The target is a bacterial enamine/imine deaminase. The site on it is a largely helical surface, bordered by strands and loops, where charged side chains lie beside a hydrophobic patch. The binder is an antibody Fv.

Target sequence: MGYAKREIDCNRVAKSKSPLAQGIMYGDLVFLSGQLGKNPDTGRLEDGTYSQTSRAMENIRQILDSIGLGMEDIIKTTIYMVDMSSIAEVNKAYSDYFQAKLPARSCVGVAELAGGAVVEIEIIAGR

Starting design: VH: QVQLVQSGAEVKKPGASVKVSCKASGYDEDQLQIHWVRQAPGQGLEWMGYISFLLRFEKYNEKFKGKATMTSDTSASTAYMELSSLRSDDTAVYYCARKGPSSTGFGYWGQGTTVTVSS VL: DIVMTQSPSTLSASVGDRVTITCKASQSIGSSLAWYQQKPGKAPKLLISDATKLQSGVPSRFSGSGSGTEFTLTISSLQPDDFATYFCQQKFATPGTFGQGTKLEIK

Every structure and every change in binding described here is a computational prediction, unconfirmed by experiment. Numbering runs sequentially along each chain. Antibody residues are marked heavy-chain or light-chain, and all others belong to the target. Each step makes substitutions in the parent, the best design so far.

## Step 1: heavy-chain 99

Heavy-chain K99, in CDR-H3, forms a salt bridge with target D65. What happens with K99P?

The variant is more likely to bind, by the model, and becomes the parent. The proline only grazes R12, but heavy-chain S103 gains a backbone hydrogen bond to R12, heavy-chain T104 meets D65, and light-chain D50 hydrogen-bonds to Q62. Proline may shape the loop favorably, outweighing the lost bridge and lost contacts with I67 and R6.

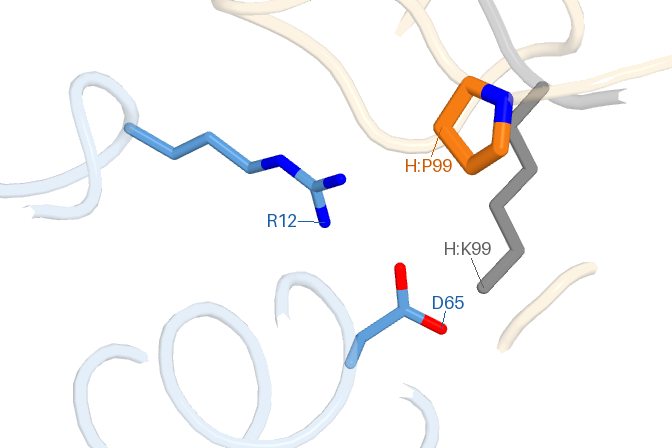
Heavy-chain K99P near R12 and D65, with the old side chain gray, the new one orange and target residues blue. These views use one predicted model apiece and draw its polar contacts as dashes; the text counts only contacts that most of the models share.

## Step 2: heavy-chain 59 and 103, light-chain 94

Heavy-chain K59 pairs with E72 and D73, heavy-chain S103 bonds to R12 through its backbone, and light-chain T94 brushes E72. How do heavy-chain K59N and S103I fare with light-chain T94S?

They are predicted to be strongly deleterious, and the parent stays. No reliable complex emerges. Losing the lysine's charge beside two acids is a plausible cause, though not an isolated one.

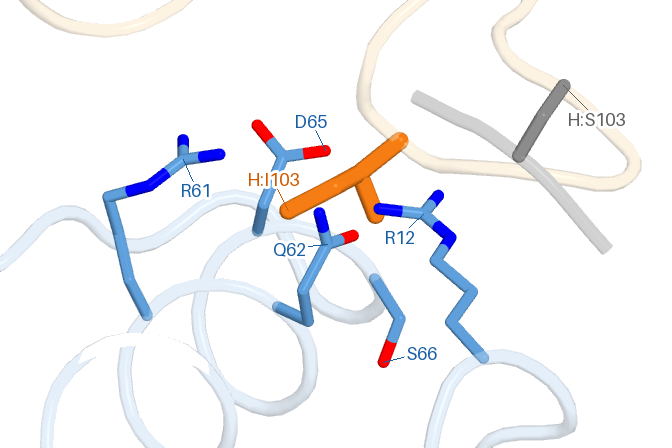
Heavy-chain S103I with target R12, R61, Q62, D65 and S66.

## Step 3: light-chain 91

Light-chain K91, in CDR-L3, hydrogen-bonds to R61 through its backbone. Does K91R, which keeps the charge, matter?

It is predicted to be beneficial and is carried forward. Arginine retains the backbone bond and adds a salt bridge to D65, while heavy-chain L54 regains R6. Its longer, forked side chain probably reaches the acid more easily than lysine does.

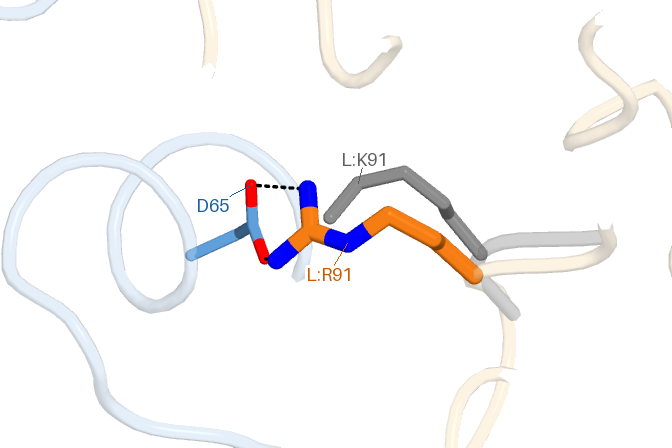
Light-chain K91R beside target D65.

## Step 4: heavy-chain 31 and 57, light-chain 91

Heavy-chain Q31 skims D9 and S66, heavy-chain F57 rests against L69 and R127, and light-chain R91 holds R61 and D65. What follows from heavy-chain Q31S and F57I plus light-chain R91H?

By the model, this variant is far less likely to bind, so it is dropped. Serine has no lasting contact, isoleucine loses L69, histidine loses D65, and the bridge from heavy-chain D30 to R6 disappears. These losses may well add up.

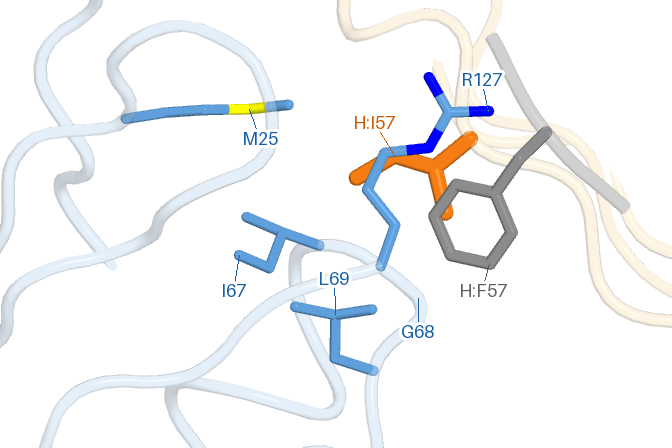
Heavy-chain F57I with target M25, I67, G68, L69 and R127.

## Step 5: heavy-chain 32

Heavy-chain L32, in CDR-H1, has no stable partner on the target. What does the polar substitution L32N do?

It is predicted to be neutral and is not adopted. Asparagine lightly touches S66 and I67, while contacts with R6 and R12 are lost elsewhere. The position seems peripheral.

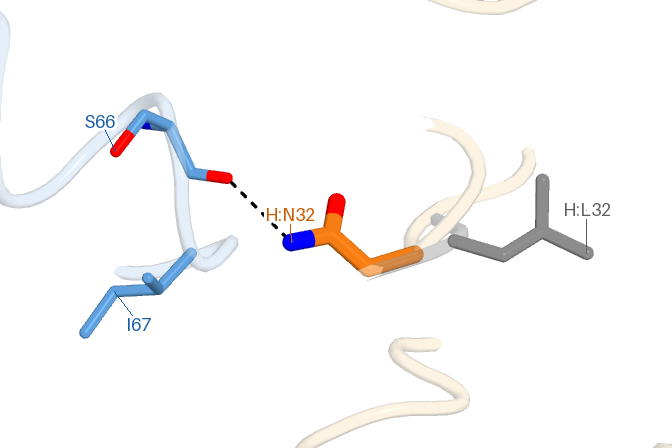
Heavy-chain L32N near target S66 and I67.

## Step 6: heavy-chain 59 and 104, light-chain 50

Heavy-chain K59 bridges to E72 and D73, heavy-chain T104 leans on R12, and light-chain D50 just reaches Q62. What if heavy-chain K59H and T104V come with light-chain D50Y?

The set is predicted to be severely deleterious and is discarded. The antibody cannot be placed with confidence. Histidine, shorter and mostly uncharged, probably replaces lysine poorly, but either companion could be responsible.

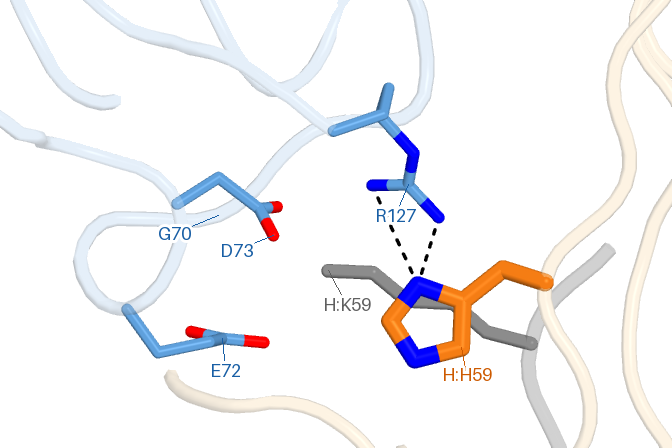
Heavy-chain K59H with target G70, E72, D73 and R127.

## Step 7: heavy-chain 54 and 57, light-chain 92

Heavy-chain L54 covers R6, M25 and I67, heavy-chain F57 covers L69 and R127, and light-chain F92 lies against R61 and Y97. How does the design respond to heavy-chain L54K and F57L with light-chain F92Y?

It is much less likely to bind, by the model, and the parent stands. There is no trustworthy structure to inspect. A lysine between hydrophobic residues and an arginine is one suspect, and the missing heavy-chain ring is another.

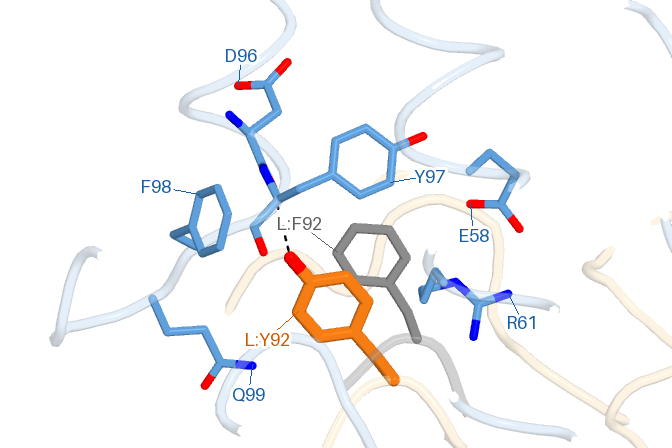
Light-chain F92Y with target E58, R61, D96 and Y97.

## Step 8: heavy-chain 33, 55 and 100

Heavy-chain Q33 hydrogen-bonds to the backbone of D65 and S66. Heavy-chain L55 contacts M25, L69 and, through its backbone, R127, while heavy-chain G100 grazes R12. What comes of Q33L, L55V and G100K?

Together they are predicted to be deleterious, and none is kept. Leucine trades the hydrogen bonds for packing against I67, valine retains only M25, and lysine still only grazes R12. Heavy-chain F57 gains D28, but heavy-chain L54 loses M25. Thinner coverage of the hydrophobic patch may contribute.

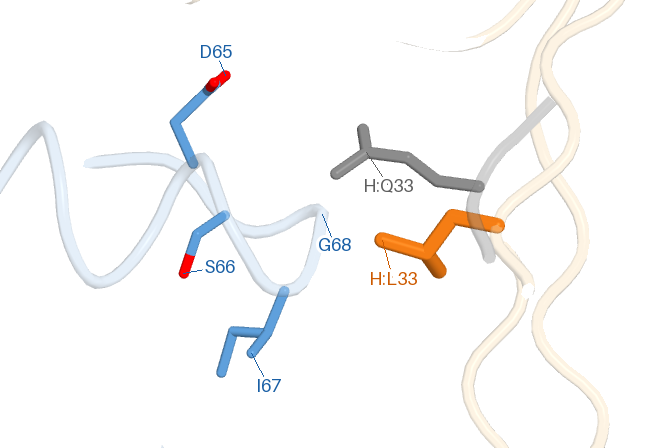
Heavy-chain Q33L beside target D65, S66, I67 and G68.

## Step 9: light-chain 92

Light-chain F92 sits against R61 and Y97. Does the larger ring of F92W change anything?

The variant is about as likely to bind, by the model, so the parent remains. Tryptophan meets the same residues, and heavy-chain T104 slips off R12. Either ring apparently serves this surface.

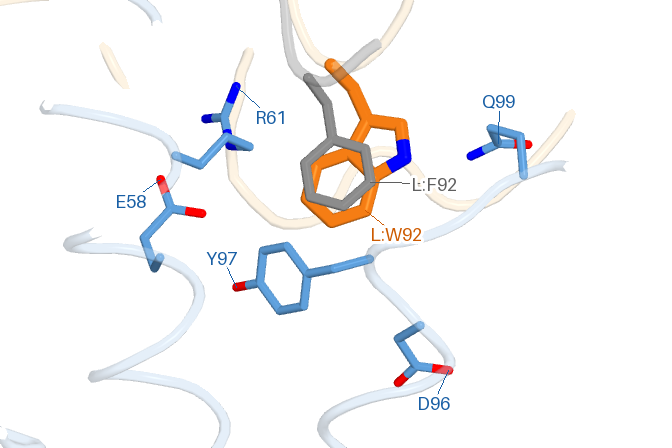
Light-chain F92W with target R61, D96, Y97 and Q99.

## Step 10: heavy-chain 104

Heavy-chain T104, in CDR-H3, rests on R12. What does a negative charge, T104D, do here?

This substitution is predicted to be beneficial and joins the parent. Aspartate forms a salt bridge with a different arginine, R61. Light-chain S32 gains a hydrogen bond to E58, while light-chain F92 loses R61. The charge pair probably offers more than the packing it displaces.

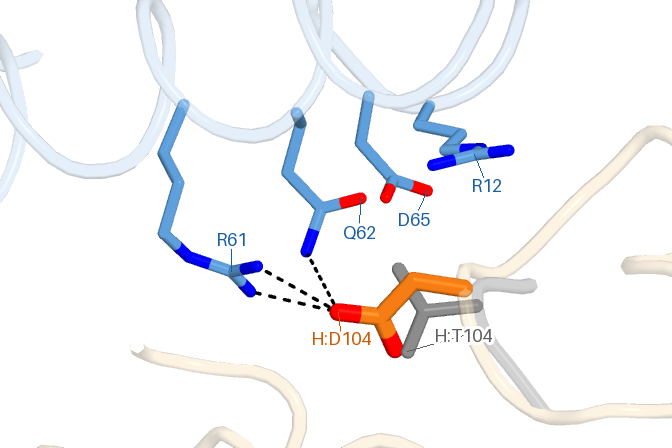
Heavy-chain T104D among target R12, R61, Q62 and D65.

## Step 11: heavy-chain 57 and 104, light-chain 93

Heavy-chain F57 contacts L69 and R127, heavy-chain D104 pairs with R61, and light-chain A93 touches Q99. Where do heavy-chain F57Y and D104Q with light-chain A93Q lead?

The combination is predicted to be neutral and is set aside. Tyrosine keeps the ring's contacts and hydrogen-bonds to D73. Heavy-chain Q104 hydrogen-bonds to R61, and light-chain Q93 to Q99. These gains may offset the loss of the salt bridge and of contacts with I67, E58 and D96.

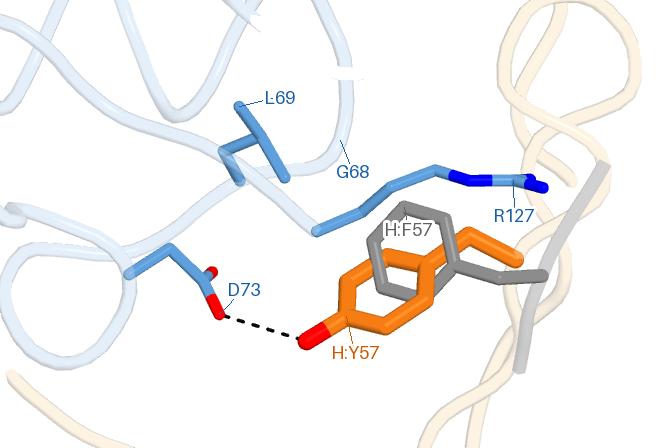
Heavy-chain F57Y with target G68, L69, D73 and R127.

## Step 12: heavy-chain 32

In this parent, heavy-chain L32 faintly touches R6. Does the more flexible side chain of L32M make a difference?

By the model, binding is neither more nor less likely, and leucine stays. Methionine finds no steady partner, although light-chain F92 regains R61. This again suggests a position with little role in the interface.

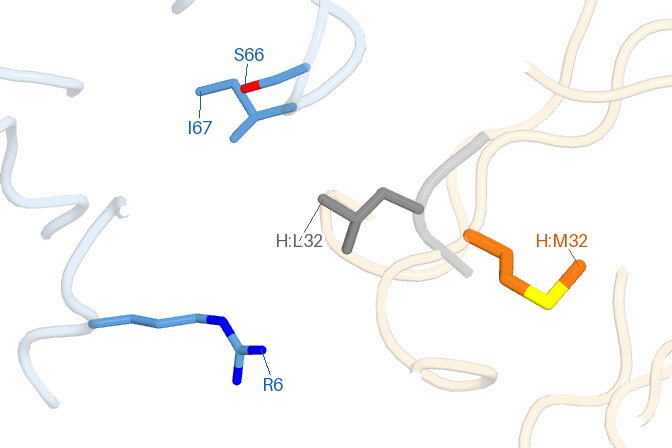
Heavy-chain L32M near target R6, S66 and I67.

## Step 13: heavy-chain 104

Heavy-chain D104 forms a salt bridge with R61. How does another proline in CDR-H3, D104P, fare?

It is predicted to be deleterious, so aspartate remains. Proline lies against R12 and light-chain F92 returns to R61, but the bridge goes, along with contacts including the bond from heavy-chain S103 to R12. Proline cannot be a polar partner for R61 and may also distort the loop.

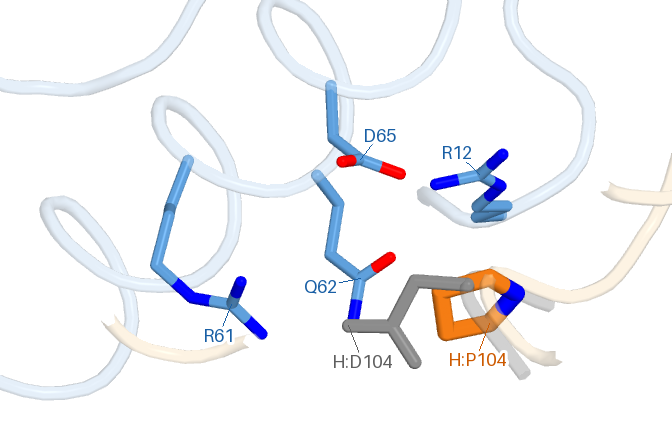
Heavy-chain D104P among target R12, R61, Q62 and D65.

## Step 14: heavy-chain 32 and 54, light-chain 30

Heavy-chain L32 brushes R6, heavy-chain L54 covers R6, M25 and I67, and light-chain G30 in CDR-L1 makes no lasting contact. What results from heavy-chain L32N and L54I with light-chain G30K?

The design is more likely to bind, by the model, and all three carry forward. Lysine bridges to D96, hydrogen-bonds to target Y50 and S54, and lies along Y97. Asparagine has no steady contact, and isoleucine keeps only R6 and M25. The lysine therefore looks the likeliest contributor, though it is not tested alone.

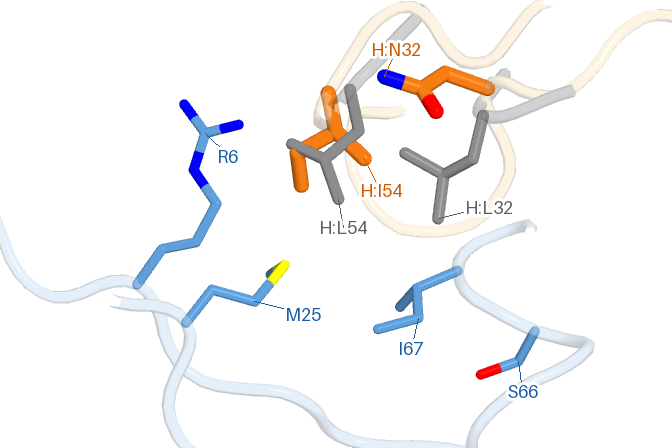
Heavy-chain L54I and L32N with target R6, M25, S66 and I67.

## Step 15: heavy-chain 30 and 33, light-chain 92

Heavy-chain D30 skims S66, heavy-chain Q33 bonds to the D65 backbone, and light-chain F92 contacts R61, D96 and Y97. What about heavy-chain D30G and Q33V with light-chain F92W?

The trio is predicted to be beneficial and gives the new parent. Tryptophan keeps R61 and Y97. Valine and heavy-chain I54 pack against I67, glycine grazes it, and heavy-chain S52 hydrogen-bonds to its backbone. Heavy-chain K59 loses D73 but keeps E72. Since the tryptophan alone is neutral in step 9, a closer fit around I67 is the likelier explanation.

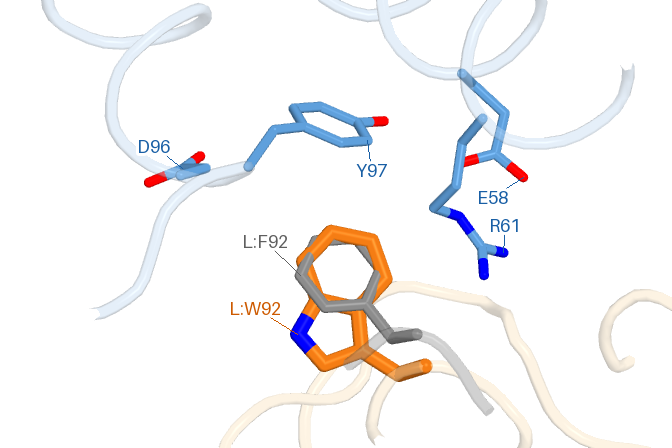
Light-chain F92W with target E58, R61, D96 and Y97.

## Step 16: light-chain 32

Light-chain S32, in CDR-L1, hydrogen-bonds to R61. What is the effect of S32R?

It is predicted to be neutral, and serine stays. Arginine forms a salt bridge with E58 but approaches the positive R61, while light-chain D50 nears the negative D41. Attraction and repulsion plausibly cancel.

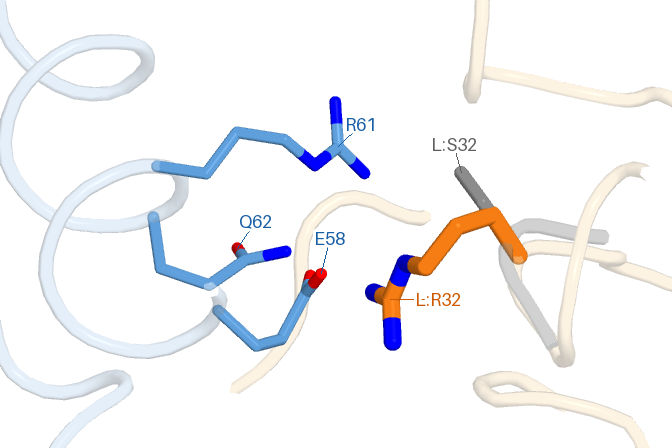
Light-chain S32R beside target E58, R61 and Q62.

## Step 17: heavy-chain 33 and 57, light-chain 32

Heavy-chain V33 rests on I67, heavy-chain F57 covers G68, L69 and R127, and light-chain S32 bonds to R61. How do heavy-chain V33Y and F57Q with light-chain S32Y turn out?

The variant is far less likely to bind, by the model, and is dropped. No dependable arrangement is found, so contacts cannot explain the result. The tyrosines may crowd spaces suited to small residues, and glutamine removes an aromatic surface.

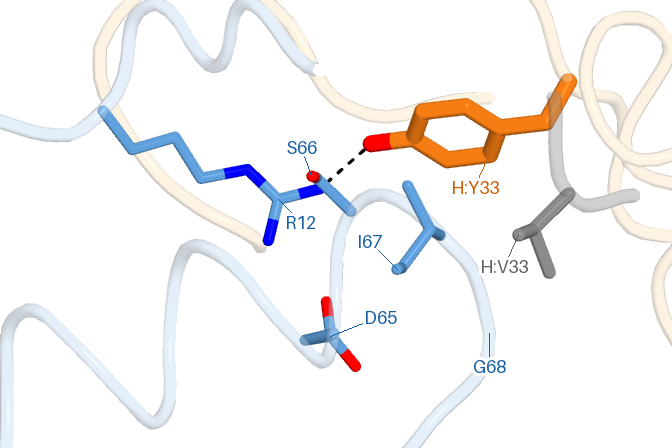
Heavy-chain V33Y with target R12, D65, S66, I67 and G68.

## The design and its interface

The best design overall comes from step 15 and is far more likely to bind than the start, by the model. It carries heavy-chain D30G, L32N, Q33V, L54I, K99P and T104D, and light-chain G30K, K91R and F92W.

Final design: VH: QVQLVQSGAEVKKPGASVKVSCKASGYDEGQNVIHWVRQAPGQGLEWMGYISFILRFEKYNEKFKGKATMTSDTSASTAYMELSSLRSDDTAVYYCARPGPSSDGFGYWGQGTTVTVSS VL: DIVMTQSPSTLSASVGDRVTITCKASQSIKSSLAWYQQKPGKAPKLLISDATKLQSGVPSRFSGSGSGTEFTLTISSLQPDDFATYFCQQRWATPGTFGQGTKLEIK

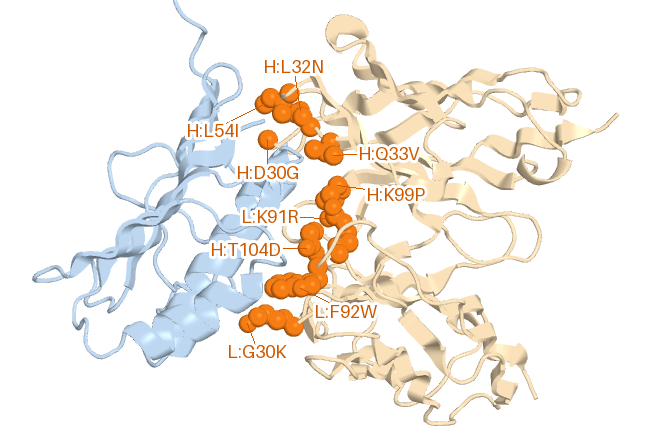
The final complex, with the target pale blue, the binder pale orange and side chains that differ from the start as orange spheres.

The predictions favor hydrophobic cover over target M25, I67 and L69, supplied by heavy-chain V33, I54, L55 and F57, with heavy-chain Y50 and S52 hydrogen-bonding to the adjacent target backbone. Around that patch they favor matched charges: heavy-chain K59 with E72, heavy-chain D104 with R61, light-chain R91 with D65, light-chain K30 with D96, and light-chain K53 with D41. Single substitutions give the clearest support to heavy-chain P99 and D104 and light-chain R91. Light-chain 92 accepts phenylalanine or tryptophan against Y97, and heavy-chain 32 tolerates each residue tried.

The predictions disfavor proline at heavy-chain 104 and show no gain from arginine at light-chain 32, beside R61. With less certainty, because the substitutions come in groups, they also argue against removing the heavy-chain 59 lysine or the heavy-chain 57 aromatic ring, putting a positive charge at heavy-chain 54, or placing bulky rings at heavy-chain 33 and light-chain 32.